Scientist: Our nanobody covers a mostly helical, largely nonpolar surface, edged by acidic residues, on a bacterial NifU C-terminal domain-containing protein of the NIF system for FeS cluster assembly.

The target sequence is: MSLLDQVEAALDTIRPYLLTDGGNVSVEEITPENVVKLKLLGACGSCPMSIMTLKAGIEEAIKKAVPEITGVEAVNLTDIDDPNAVLPENLR

The starting nanobody is: EVQLVESGGGLVQTGDSLRLSCAASGSSSKILLMAWFRQAPGKQRELVARVLFVDSTGYADFAKVRFTISRDTAKQTVYLQMSSLRPEDTAVYYCAVIILRGPYWGQGTQVTVSS

Colleague: Every structure and binding effect here is inferred by computation, not observed. Numbering is sequential along each chain, not by an antibody scheme. Each step mutates the running best, initially the starting nanobody.

Scientist: Would L52E, in CDR2, bind the target more weakly than the running best, or more strongly?

Colleague: More weakly, by prediction. The binder's L52 rests against target A56, and the variant has no reliable pose. A charged carboxylate probably makes a poor partner for alanine's methyl group, especially near the target's acidic E60.

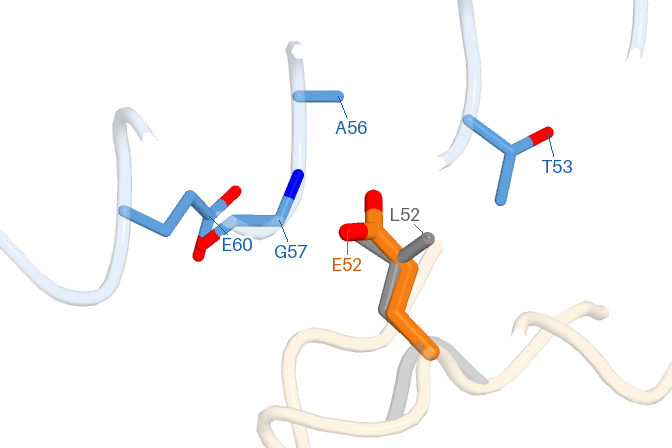
L52E laid onto the earlier pose near target A56 and E60, with the old side chain gray, the new one orange and target residues blue. In every panel, a dashed line is a polar contact in that particular model; the text follows the consensus of the predictions, so the two can differ.

Scientist: Is F53L, next along CDR2, worse at binding than the running best?

Colleague: Yes, it is predicted to be worse. The binder's F53 spans target I14, Y17, L54 and G57. With leucine the placement becomes uncertain, suggesting that being nonpolar is not enough and the broad ring matters.

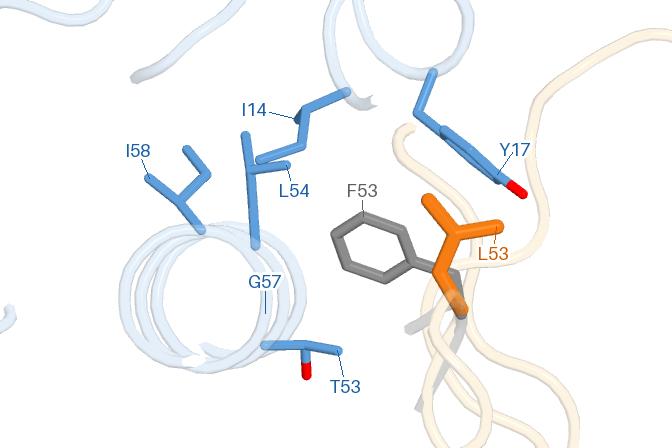
F53L laid onto the earlier pose, near target I14, Y17, L54 and G57.

Scientist: Does F53S/V54Y/G102Y outperform the running best?

Colleague: No, it is expected to underperform, and it has no settled pose. The F53 ring disappears, while tyrosines replace V54, which touches target G57, and CDR3's G102, whose backbone hydrogen-bonds to target S50. Losing the ring or crowding either site could be responsible.

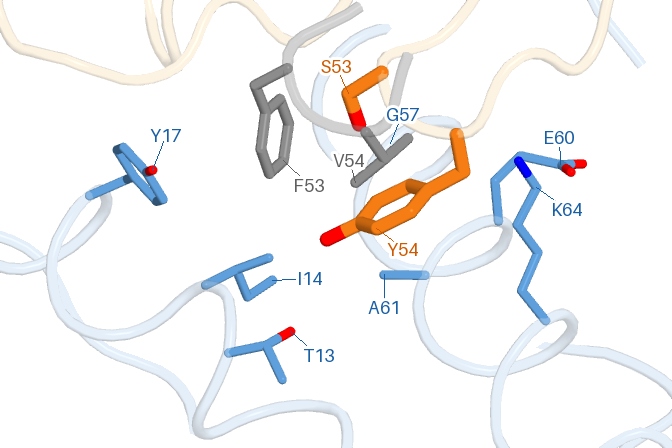
F53S and V54Y near target I14, Y17, G57 and E60.

Scientist: Does F53V/L100S leave binding intact?

Colleague: No, predicted binding is impaired, with no dependable placement. In CDR3, L100 lies against target D21 and makes a backbone hydrogen bond to target S50. Both mutations remove nonpolar bulk, though their effects can't be separated.

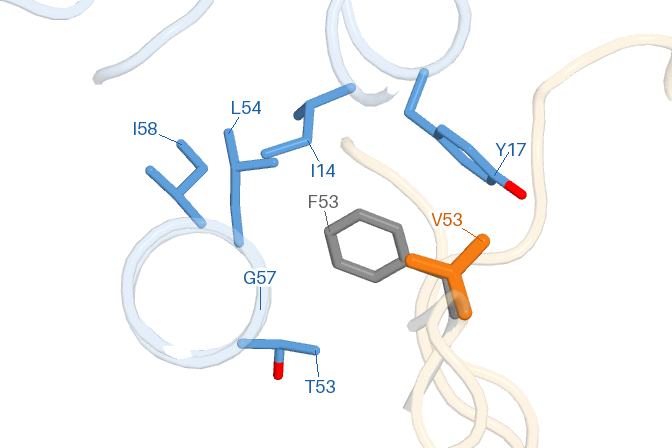
F53V laid onto the earlier pose, near target I14, Y17, L54 and G57.

Scientist: Could L52T/V54Q weaken the interaction?

Colleague: Yes, it likely weakens it, and the modelled pose is unreliable. The original side chains cover target A56 and G57. Those small residues offer no side-chain hydrogen bonds, so threonine and glutamine may bring polar groups that find no partner.

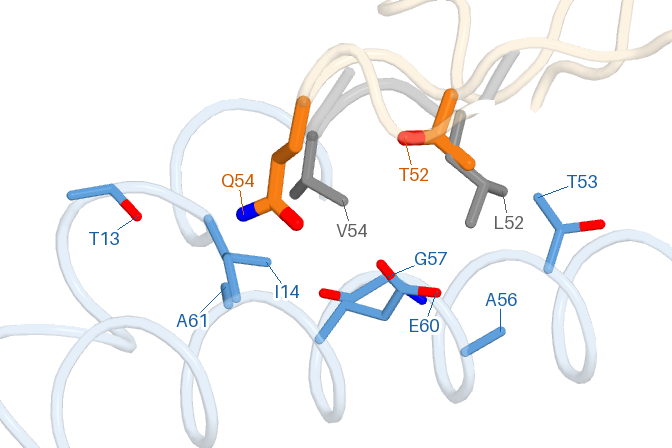
L52T and V54Q laid onto the earlier pose, near target A56, G57 and E60.

Scientist: After L52F/P103D, does the binder attach better than before?

Colleague: No, it is predicted to attach less well, with no clear pose. Phenylalanine may fit target A56 less neatly than leucine does. Aspartate also puts a charge where CDR3's P103 meets the target's nonpolar M49 and L91. Either could hurt.

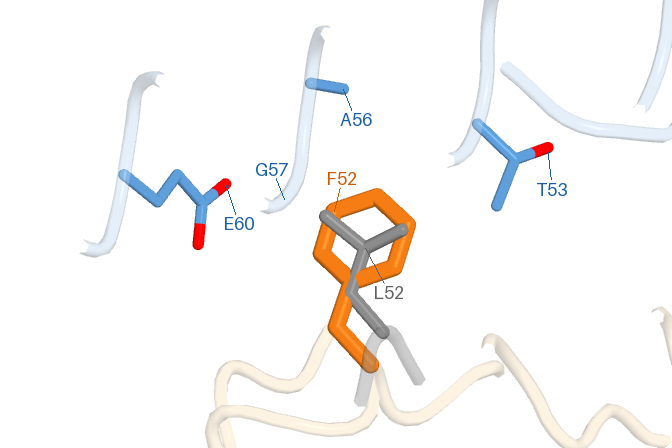
L52F near target T53, A56, G57 and E60.

Scientist: Would I98L, in CDR3, bind more weakly or more strongly?

Colleague: Probably neither; the predictions are roughly equal. Leucine keeps isoleucine's contacts with target M49 and S50 and also reaches target T53. The binder's L33 meets target L87, and its L100 gains a backbone hydrogen bond to target C47, but G102 loses its bond to target S50. These changes may cancel, and I98 stays.

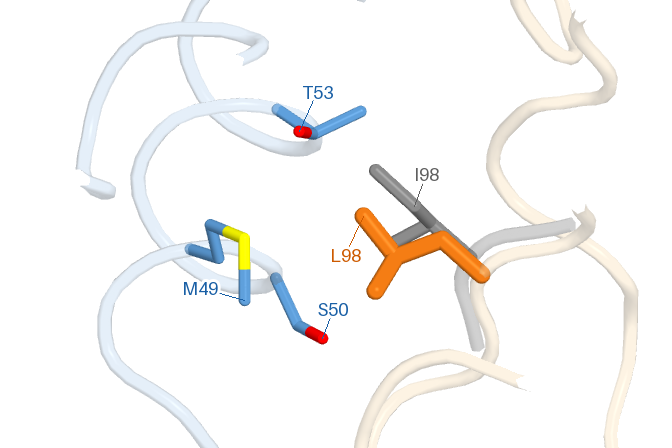
I98L near target M49, S50 and T53.

Scientist: Is L52F/I99P/L100I worse at binding than the running best?

Colleague: Yes, the prediction is worse, and the position of the binder is uncertain. The backbones of I99 and L100 both hydrogen-bond to target S50. Proline lacks an amide hydrogen and restricts the backbone, so it could disrupt that arrangement, but the accompanying mutations are suspects too.

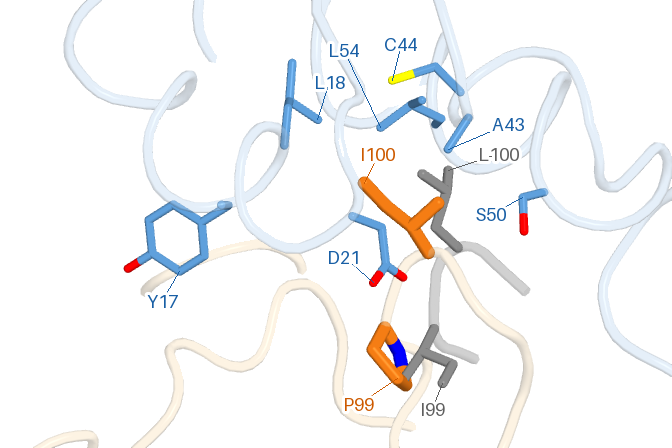
I99P and L100I near target L18, D21, S50 and L54.

Scientist: Does D55G/S56T/L100R outperform the running best?

Colleague: No, it should underperform, and no trustworthy pose emerges. In CDR2, D55 has no stable target contact, while S56 hydrogen-bonds to target E60. Arginine at binder position 100 might seem suited to target D21, but any such attraction fails to carry this combination.

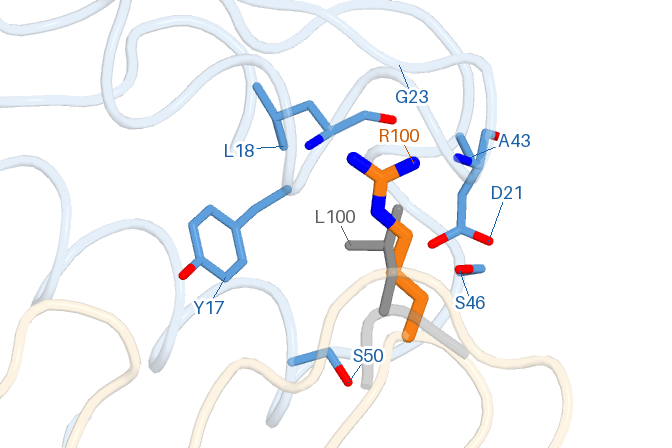
L100R laid onto the earlier pose, near target L18, D21 and S50.

Scientist: Does L32V, in CDR1, leave binding intact?

Colleague: No, it is expected to impair binding. The binder's L32 reaches target S50 and L54, and the variant cannot be placed with confidence. Valine is a carbon smaller and may fall short of that surface.

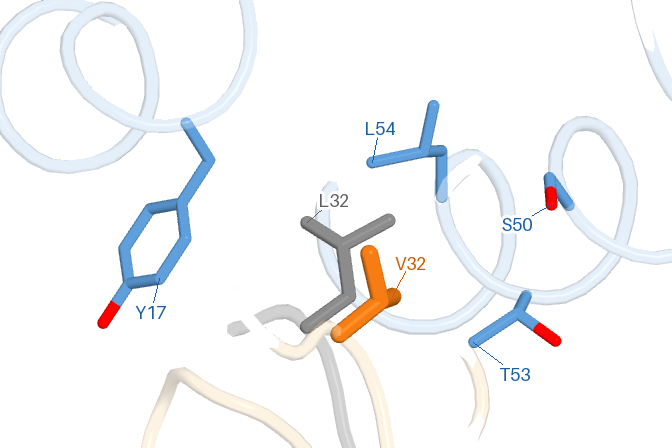
L32V near target S50, T53 and L54.

Scientist: Could K30W/L33E, both in CDR1, weaken the interaction?

Colleague: Unlikely; it should strengthen it, so this becomes the running best. K30 lies against target P16 and Y17, whereas W30 nestles among target I14, Y17, L18 and L54, with a backbone hydrogen bond to target D21. E33 touches target T53, as L33 does.

The pose shifts: the binder's V54 reaches target A61, its S29 loses a hydrogen bond to target D21, and its F53 leaves target Y17 and L54. Burying the tryptophan ring is a plausible source of the gain, although neither mutation is isolated.

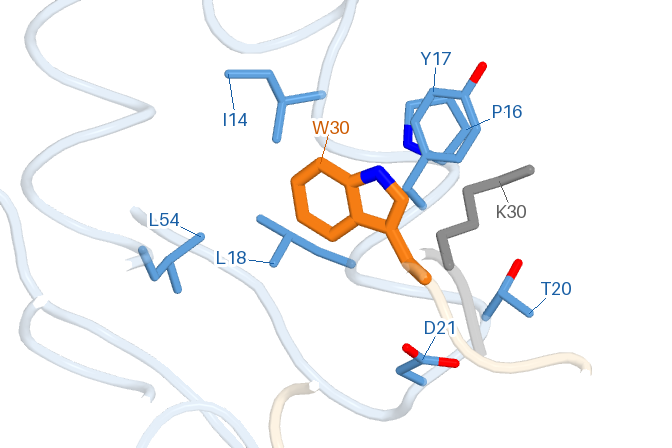
K30W near target I14, Y17, L18, D21 and L54.

Scientist: After F53W, does the binder attach better than before?

Colleague: Yes, it is predicted to attach better, and the mutation is carried forward. In the shifted pose, F53 touches target I14 and G57, while W53 covers target L54, G57 and I58. The binder's W30 gives up target L54, and E33 gains a hydrogen bond to target T53. Glycine leaves a flat opening on a helix, which may explain why a large ring does well where smaller residues fare poorly.

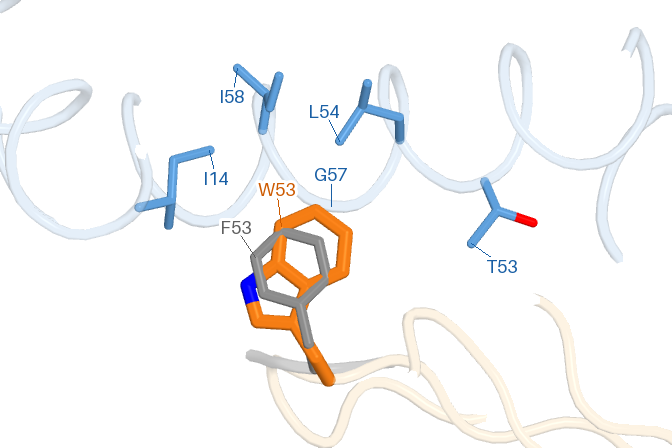
F53W near target L54, G57 and I58.

Scientist: Would L52F/G58D/L100G bind more weakly or more strongly?

Colleague: Far more weakly, by prediction, and without a credible pose. In the running best, L100 sits among target L18, D21, A43 and C44, with backbone hydrogen bonds to target S46 and S50. Glycine would empty that site and loosen the loop. However, L52F also alters the contact with target A56, and G58D adds charge at a CDR2 position with no lasting contact, so the cause is not isolated.

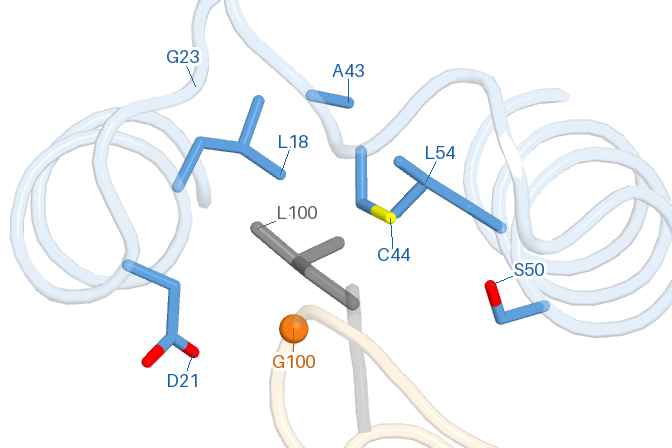
L100G near target L18, D21, A43 and C44.

Scientist: Is R50L/L100I worse at binding than the running best?

Colleague: Yes, it is computed to be worse. I100 keeps leucine's neighbours and the bond to target S50, but loses the backbone hydrogen bond to target S46. Branching closer to the backbone may distort the loop. Position 50, in the binder's CDR2, has no steady target contact either way, though R50L could act indirectly.

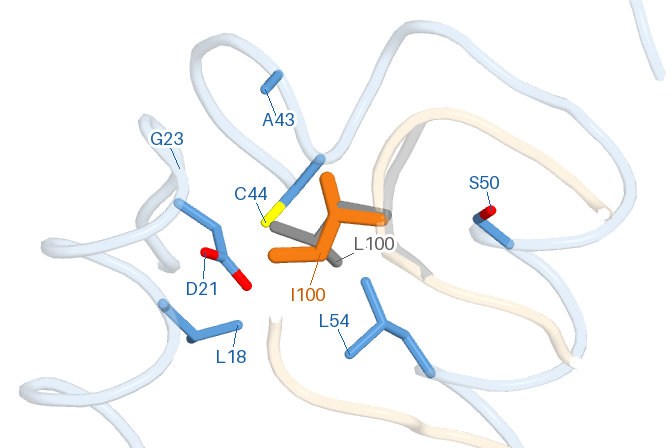
L100I near target L18, D21, A43, C44 and S50.

Scientist: Does S29E, in CDR1, outperform the running best?

Colleague: No, it is predicted to underperform. S29 only grazes target D21, while E29 presses against it, bringing negative charges together. Repulsion probably outweighs the added contacts of binder W30 with target L54 and binder I98 with target T53.

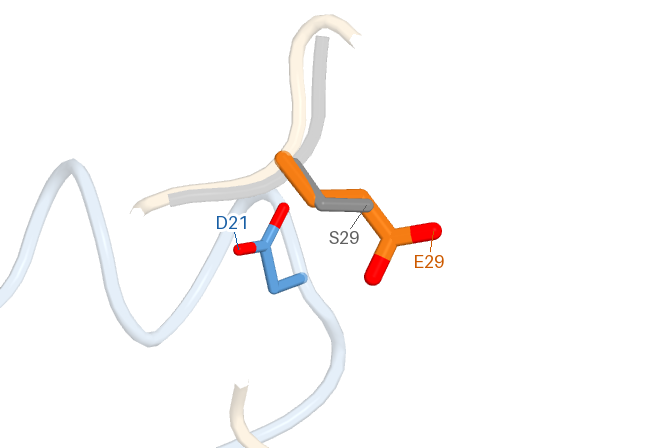
S29E beside target D21.

Scientist: Does G58M leave binding intact?

Colleague: Yes, predicted binding is essentially untouched. Neither glycine nor methionine at this CDR2 position engages the target consistently, which fits the lack of effect. The running best keeps G58.

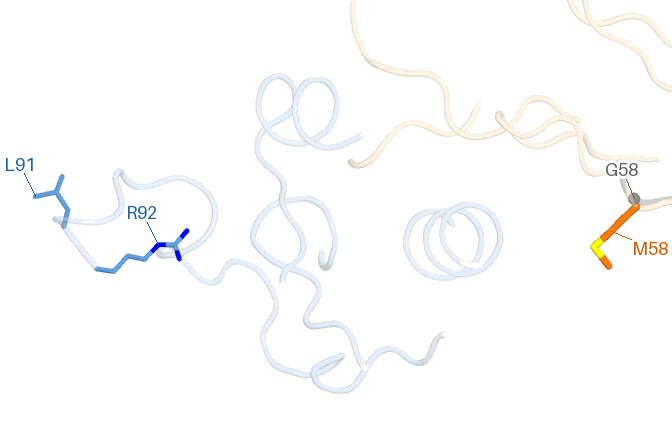
G58M with target L91 and R92.

Scientist: Could L32I/S56I/P103V weaken the interaction?

Colleague: Unlikely; it is expected to strengthen it, and all three mutations are kept. In the running best, L32 touches only target L54, whereas I32 also meets target S50 and T53. I56 lies against target E60, like the serine it replaces, and V103 preserves proline's contact with target M49.

Elsewhere, binder L52 gains target T53, binder V54 gains target G57, and binder L100 gains target L54, while G102 loses its backbone hydrogen bond to target S50. A closer nonpolar fit may explain the result, but no single mutation can take the credit.

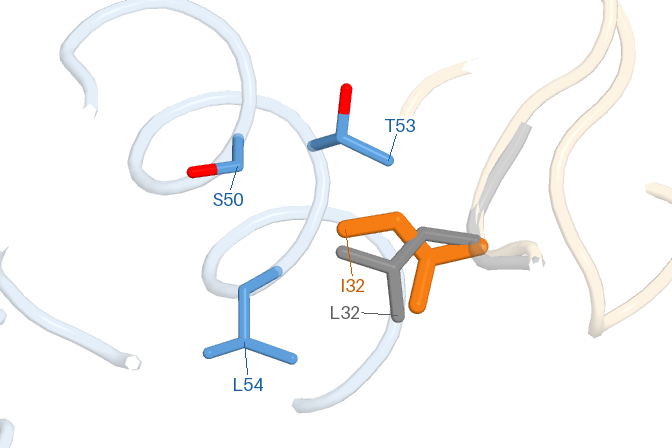
L32I near target S50, T53 and L54.

Scientist: Which design is best overall?

Colleague: That one, carrying K30W/L32I/L33E/F53W/S56I/P103V. Its predicted binding is far better than the starting nanobody's, with moderate confidence in the modelled interface.

Its sequence is: EVQLVESGGGLVQTGDSLRLSCAASGSSSWIIEMAWFRQAPGKQRELVARVLWVDITGYADFAKVRFTISRDTAKQTVYLQMSSLRPEDTAVYYCAVIILRGVYWGQGTQVTVSS

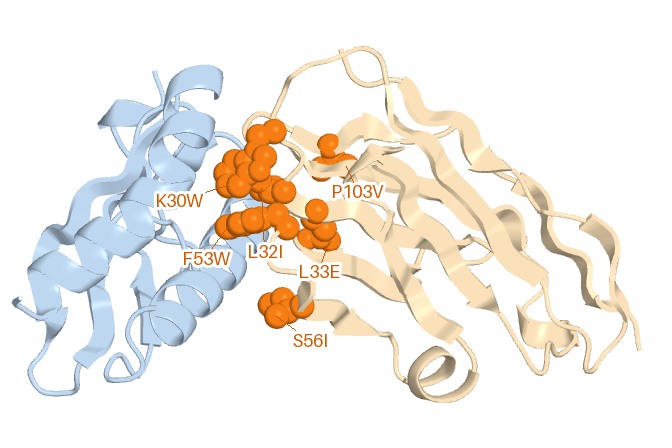
The final complex, with the target pale blue, the binder pale orange and side chains that differ from the start as orange spheres.

Scientist: What does this target want from a binder?

Colleague: The predictions favor large aromatic side chains on its nonpolar helical face: binder W30 against target I14, Y17 and L18, and binder W53 against target L54, G57 and I58. The evidence is clearest at position 53, where single mutations rank tryptophan above phenylalanine, and phenylalanine above leucine.

Around these, they favor aliphatic residues: leucine or isoleucine at binder positions 32 and 98, near target S50, and leucine at 52, against target A56. Binder V54 and I56 cover target G57 and E60, and V103 meets target M49. Leucine also looks preferable at binder position 100, filling the site by target L18, A43 and C44 while its backbone bonds to target S46 and S50, although it is never changed alone. Binder E33 supplies a hydrogen bond to target T53.

The predictions argue against shrinking binder positions 32 or 53, and against glutamate at 52 or at 29, beside target D21. Less directly, they discourage replacing L100 or disturbing the CDR3 backbone along target S46 and S50.